# Minibinder variants against leukocyte cell-derived chemotaxin-2

Target, leukocyte cell-derived chemotaxin-2: MFSTKALLLAGLISTALAGPWANICAGKSSNEIRTCDRHGCGQYSAQRSQRPHQGVDILCSAGSTVYAPFTGMIVGQEKPYQNKNAINNGVRISGRGFCVKMFYIKPIKYKGPIKKGEKLGTLLPLQKVYPGIQSHVHIENCDSSDPTAYL

Starting binder: AERYERIIERLRNIMARIQEQADKLYDKMMELEDQKKANKDAGDDDDDAADAALDAEIAKLEKKIKALNKRQDRIKNRVYKAFRKLQKAERRAQ

A model of the two together, with the target as the first chain:
């Protein structure tokens, strides 16, 4: 179907160029990182009670469409919490040198291919669980490394 | 404190190596999905047999990937435990 040239171009795009990932939230012109609120700050390694923040929080209103940041495979459901609550859902996406977990999303599907910028799902209502929080998608690399340079 | 920092780094390196293994399997899986799409777009009447073979190979890869992801998640839990110990050690040094 596609030539080796297309794969090489995709590989070149995945090298350390600033902002290779698509905008994650509908209605946003960029991946804006959550600042600080009563529940903490959104940047990678921000202080938390038990460990540093393992990902980055991208501002996104409840009910907004969430897009895939890169072309890959949805490989399964990822739940951030052991207990049930209104926002306990998400997915793992892997492909083309990237692997992420994305939390607080009701996904359109739990496995299969997805393209960069394609609808992934809708954002769940974080403020029902954390009153006063800046609503966001949590995104983290599967190996817990800092994803900020990709945004 | 330095001991737990080294443990965390070692465990994260293991997670990265697991991810490299998984990445190879994902690349293969994407290739097979592309082949399925090409067969469907061509309207080939032999798609049923070819699709079944492709589906079987994809399922095999999914099983291997699932095992790698579970192992990586177990390592991540060990990283979390090490962070709790590091945080406790840092508080005692203050």
């Amino acid at each position: 179907m596609f030539s080796t040239k297309a794969l090489l171009l995709a590989g070149l795009i995945s090298t350390a160029l600033a902002g290779p990932w698509a905008n994650i939230c509908a209605g946003k012109s960029s991946n804006e990182i959550r600042t600080c609120d009563r529940h903490g700050c959104g940047q990678y390694s921000a202080q938390r009670s038990q460990r540093p923040h393992q990902g980055v929080d991208i501002l996104c209103s409840a009910g907004s469409t969430v897009y895939a940041p890169f072309t890959g495979m949805i490989v399964g459901q990822e739940k951030p919490y052991q207990n049930k609550n209104a926002i306990n859902n998400g997915v793992r996406i892997s492909g083309r040198g990237f692997c992420v977990k994305m939390f607080y999303i009701k996904p359109i599907k739990y496995k299969g291919p997805i393209k960069k910028g394609e609808k992934l799902g809708t954002l769940l209502p974080l403020q029902k669980v954390y009153p006063g929080i800046q609503s966001h998608v949590h995104i983290e690399n599967c190996d817990s490394s800092d994803p900020t340079a990709y945004l | 404190a330095e001991r737990y920092e080294r443990i965390i780094e070692r465990l994260r390196n293991i997670m990265a190596r697991i991810q490299e293994q998984a990445d190879k399997l994902y690349d293969k899986m994407m290739e097979l999905e592309d082949q399925k799409k090409a067969n469907k777009d061509a309207g080939d009447d032999d798609d049923d047999a070819a699709d079944a073979a492709l589906d079987a190979e994809i399922a095999k890869l999914e099983k291997k990937i699932k095992a790698l992801n579970k192992r990586q998640d177990r390592i991540k839990n060990r990283v979390y435990k090490a962070f709790r110990k590091l945080q406790k050690a840092e508080r005692r040094a203050q």

All structures and binding outcomes here come from computation, not from measurement.

## Contacts along the two helices

The first variant mutates the binder from R to A at position 12, M to E at 30 and A to L at 38. It ranks far worse than the template, the best design so far, and cannot be placed reliably on the target. Alanine cannot make R12's hydrogen bonds to target Y44 and Q54, while glutamate puts a charge where M30 lies against target G72, M73 and R96. Either may matter.

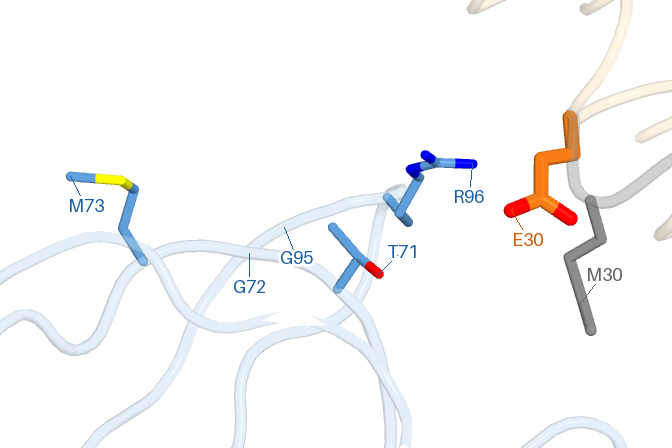
M to E at position 30 near target G72, M73 and R96, with the old side chain gray, the new one orange and target residues blue. Here and below, any dashes link polar atoms that lie close in one sampled model; the text counts only contacts that most of the models share.

With M to K at position 15, D to H at 73 and Y to A at 80, predicted binding is far weaker and the binding mode uncertain. In the template, M15 touches target D143, D73 forms salt bridges with target R92 and K101, and Y80 rests against target R51 and Q54. Losing the acid or the ring could be responsible.

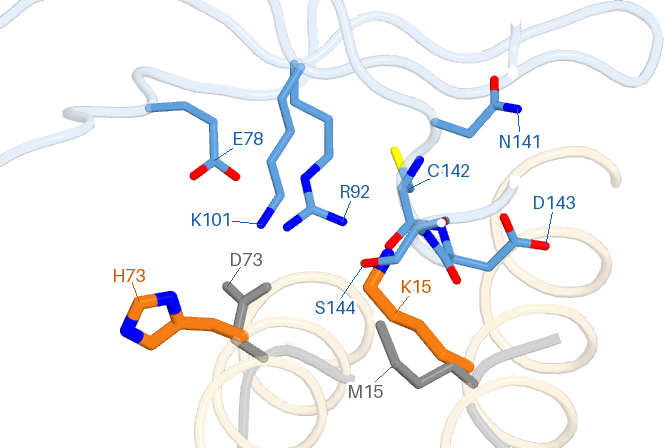
D to H at position 73 and M to K at 15, overlaid on the template's pose, with target R92, K101 and D143.

Combining K to D at position 40 with N to V at 69 ranks worse. Position 40 has no lasting target contact either way. Valine still touches target R92 but loses asparagine's hydrogen bond to it, and binder K76 loses its salt bridge to target E140. These polar losses may explain the decline.

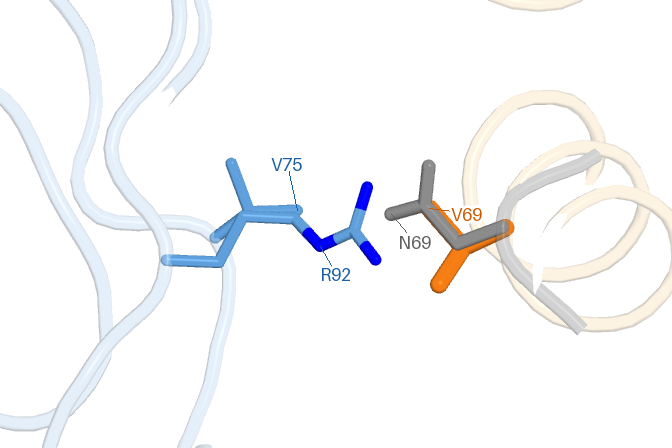
N to V at position 69 beside target V75 and R92.

## The target's R51 loop and E140 region

F to L at position 83 and Q to Y at 87 make predicted binding far weaker. Leucine only grazes target R51 and P52, which phenylalanine lay against. Tyrosine meets target Q47, R48 and Q50, trading a hydrogen bond to the S49 backbone for one to the R48 backbone, and binder R84 reaches target Q50. These gains apparently do not compensate.

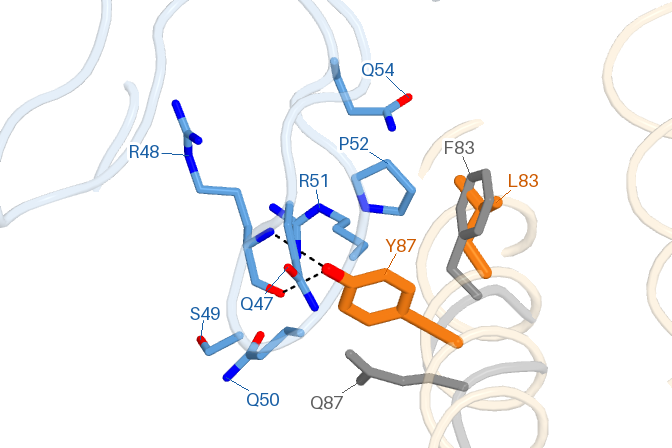
Q to Y at position 87 and F to L at 83 along target Q47 to P52.

A variant with R to E at position 12, D to L at 73 and Y to E at 80 ranks far worse, with no dependable placement. It reverses the charge at 12, removes the acid facing target R92 and K101, and brings a new acid near target E140. Each is a plausible liability.

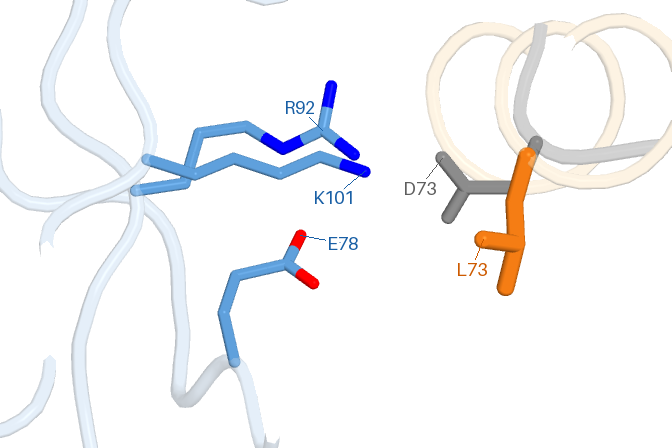
D to L at position 73, overlaid on the template's pose, with target E78, R92 and K101.

Predicted binding is about unchanged by E to F at position 33, D to E at 73 and K to R at 76. Phenylalanine keeps contact with target M73 and adds P113, and E73 preserves aspartate's salt bridges. R76 retains the bridge to target E140 and adds hydrogen bonds to S144 and the C142 backbone. Its charge lies near target R92 as well as K101, however, which may offset the gain.

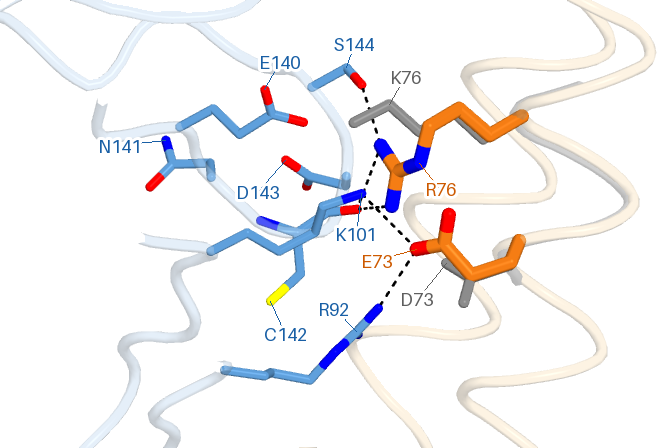
K to R at position 76 and D to E at 73 among target R92, K101 and E140.

R to Y at position 12, M to F at 15 and K to A at 76 together rank far worse, leaving the pose unresolved. Rigid rings replace flexible side chains that contacted target Y44, Q54 and D143, and alanine cannot pair with target E140. Their separate effects are unknown.

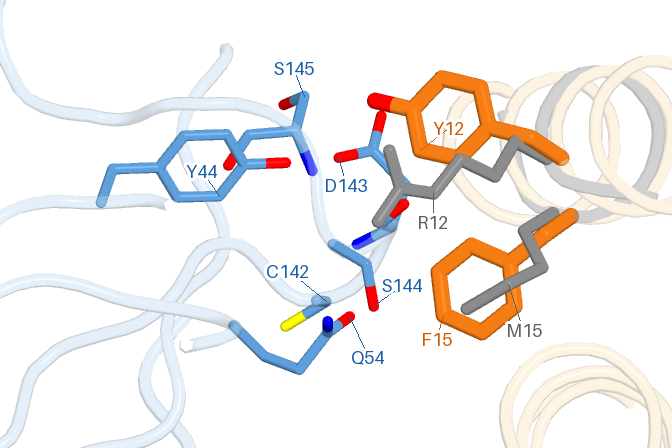
R to Y at position 12 and M to F at 15, overlaid on the template's pose, with target Y44, Q54 and D143.

With K to Q at position 76 and Y to K at 80, predicted binding is far stronger, and this variant becomes the template. K76 paired with target E140 but sat near the like charge of target K101. Neutral glutamine, both donor and acceptor, hydrogen-bonds to both, to S144 and to the N141 and C142 backbone. K80 takes over the E140 salt bridge and keeps tyrosine's contacts with target R51 and Q54, despite R51's positive charge.

Binder R12 also gains hydrogen bonds to the target's D143 and S144 backbone, while binder Q19, N69 and Q72 lose some contacts. The pair probably works by moving the positive charge to a more suitable site.

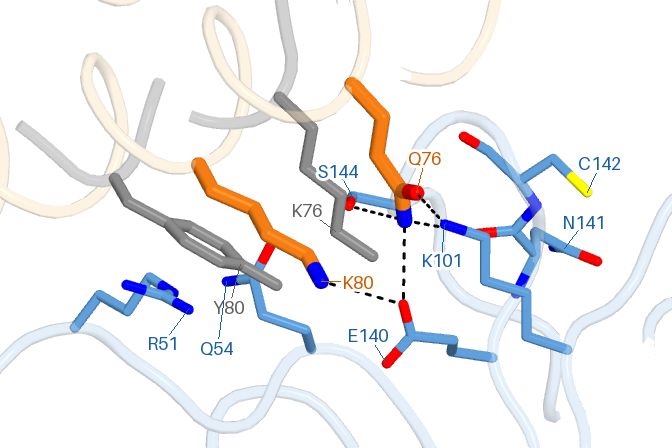
K to Q at position 76 and Y to K at 80 with target R51, K101 and E140.

## The first helix and the target's D143 and R96 loops

Mutating R to Q at position 12 and D to Q at 23 ranks far worse and yields no trustworthy pose. The template's R12 hydrogen-bonds to target Y44 and the D143 and S144 backbone, and D23 to the backbone of target R96 and G97. Glutamine is polar, but may lack the reach or charge these sites need.

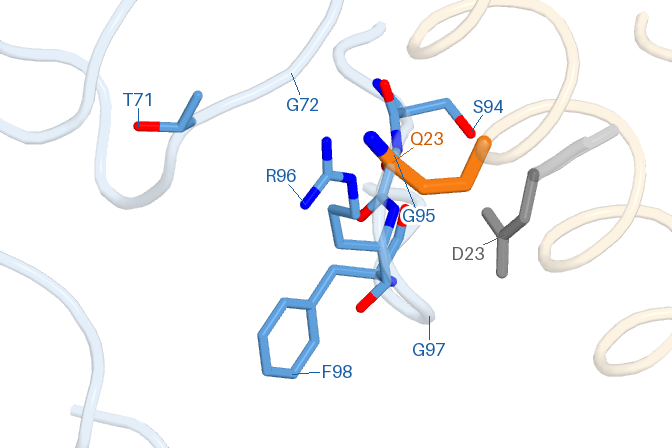
D to Q at position 23, overlaid on the template's pose, with target R96 and G97.

Predicted binding is weaker for R to W at position 12 with E to Q at 62, and the binder sits differently. Tryptophan makes no persistent target contact. Q62 exchanges glutamate's salt bridge with target K111 for a hydrogen bond to the G63 backbone. Losing either charged anchor could explain the shift.

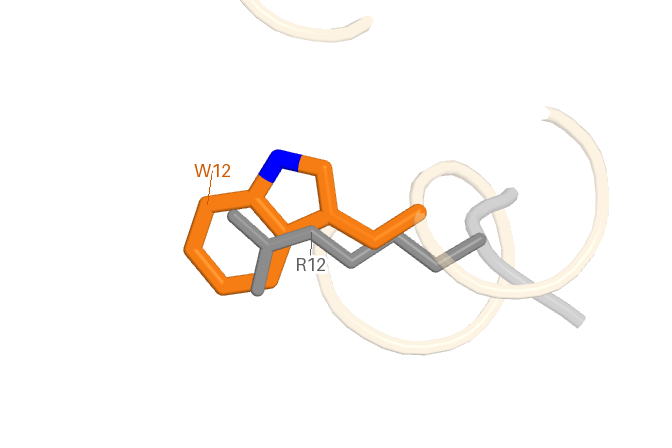
R to W at position 12, with the old binder overlaid on the new pose and no target residue near enough to draw.

## The target's M73 strand and the second helix

Y to V at position 26, V to I at 79 and F to M at 83 rank better and are carried into the template. Tyrosine lay against target M73, V75 and S94; compact valine gives up V75 but adds G72 and G95. Isoleucine makes real contact with target D143, which V79 only brushed, and methionine keeps P52 while adding Q54. Binder K80 no longer has its charge near target R51, though Q87 loses its bond to the target's S49 backbone. A closer overall fit is a likely reason, but no mutation is isolated.

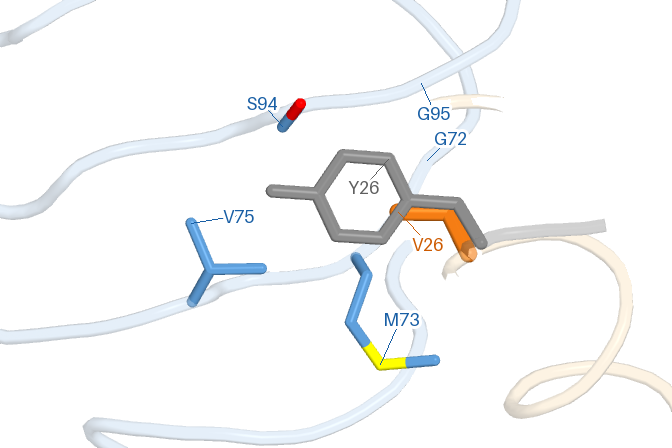
Y to V at position 26 against target G72, M73, V75, S94 and G95.

D to E at position 27 with N to V at 69 leaves the ranking about level. The longer acid forms a new salt bridge with target R96. V69 still touches target R92 but loses the hydrogen bond N69 now makes to the target's V75 backbone, and binder K80 nears target K101. Gains and losses may cancel.

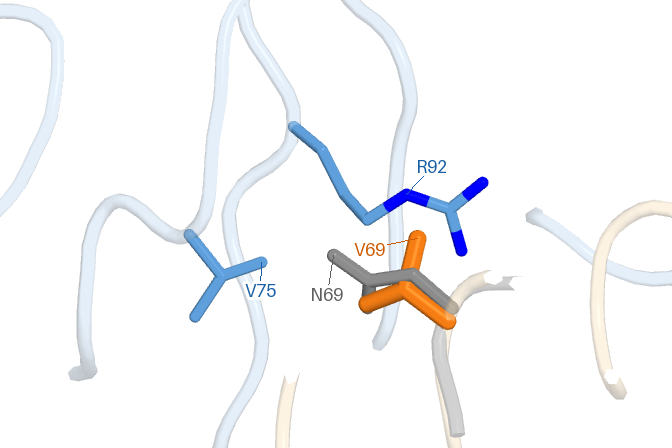
N to V at position 69 with target V75 and R92.

Little changes in predicted binding with E to R at position 20, N to V at 69 and Q to D at 87. Position 20 stays out of regular contact, and V69 again loses the backbone bond. The shorter D87 keeps target P52 but not R51; binder M83 leaves P52, and binder R91 reaches target Q47. These peripheral contacts seem adjustable.

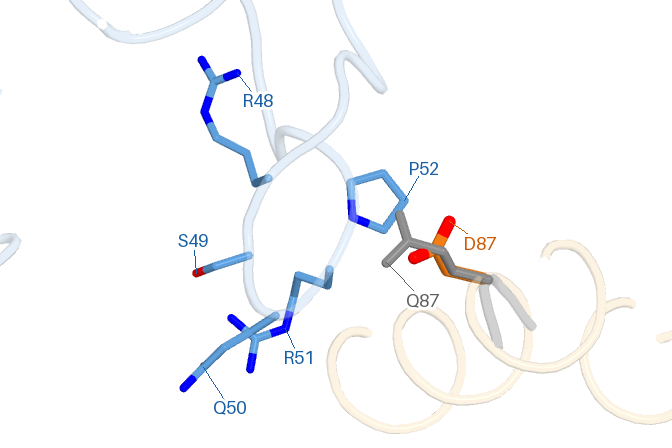
Q to D at position 87 beside target R48 to P52.

The variant with E to V at position 33, K to D at 80 and R to Q at 91 ranks far worse. Position 33 keeps its contact with target P113, and R91 had only faint contacts to lose. D80 forms a salt bridge with target R51 but gives up E140 and Q54, and binder R12 loses its hold on target D143 and S144. The charge reversal at 80 is the likeliest cause.

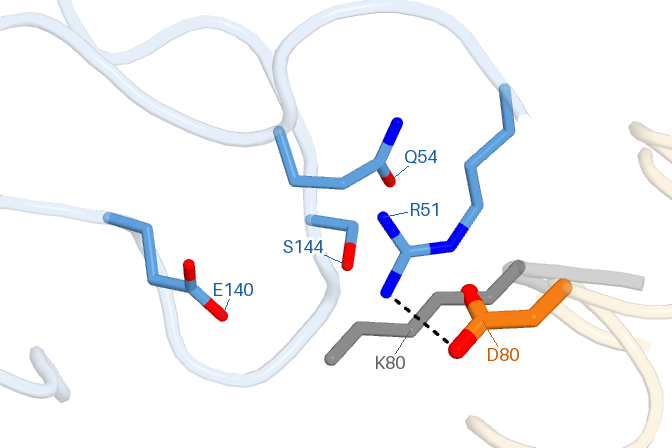
K to D at position 80 among target R51, Q54 and E140.

D to E at position 27, I to H at 65 and N to V at 69 rank about the same as the template. E27 again pairs with target R96, histidine touches target V75 as isoleucine did, and V69 retains R92. Valine at 69 thus seems tolerated here; its earlier decline may reflect the different template or the accompanying mutation at 40.

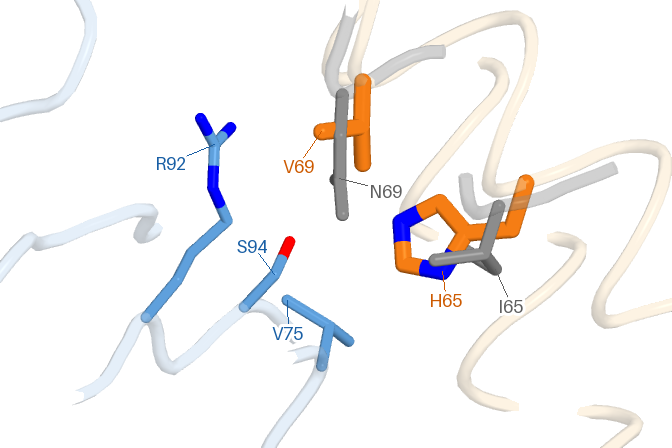
N to V at position 69 and I to H at 65 with target V75, R92 and S94.

With D to E at position 23, M to L at 30 and D to P at 73, predicted binding is far weaker and no reliable complex emerges. Glutamate may be too long for D23's bonds to the target's R96 and G97 backbone, and leucine reshapes the contact with target G72 and M73. Proline removes the salt bridges to target R92 and K101 and could disrupt the helix.

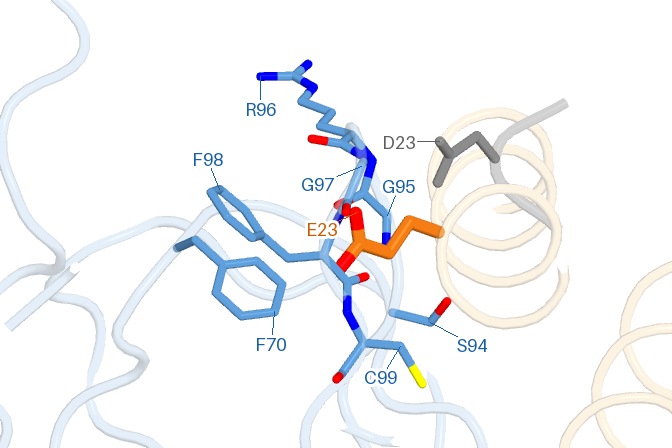
D to E at position 23, overlaid on the template's pose, with target R96 and G97.

## The complete interface

The best design carries V26, Q76, I79, K80 and M83. It ranks far better than the starting binder, and its interface is predicted with confidence.

Final binder: AERYERIIERLRNIMARIQEQADKLVDKMMELEDQKKANKDAGDDDDDAADAALDAEIAKLEKKIKALNKRQDRIQNRIKKAMRKLQKAERRAQ

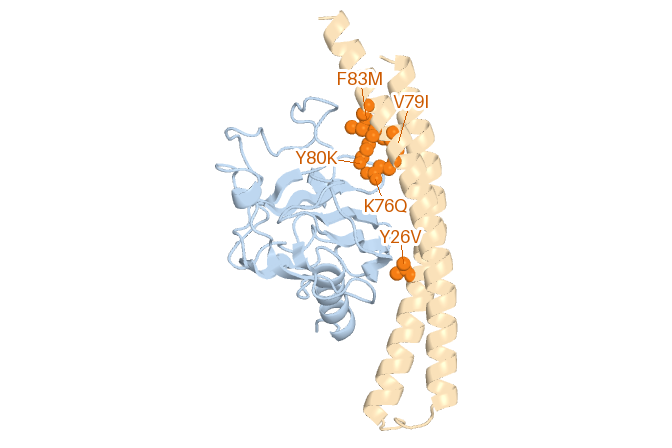
The final complex, with the target pale blue, the binder pale orange and side chains that differ from the start as orange spheres.

The predictions favor a polar core on the binder's second helix: an acid at 73 for target R92 and K101, neutral glutamine at 76 bridging target K101 and E140, and lysine at 80 for E140. On the first helix, they favor arginine at 12 and aspartate at 23, each bonding to target loop backbone. Around these, they favor compact valine at 26 against target M73 and G95, isoleucine at 79 against D143, and methionine at 83 over P52 and Q54.

The predictions argue against replacing R12 or D23, removing the acid at 73, or placing an acid at 80. Positions 27 and 65, and 69 in the final template, appear more forgiving. Because mutations always come in groups, each single-position preference remains an inference.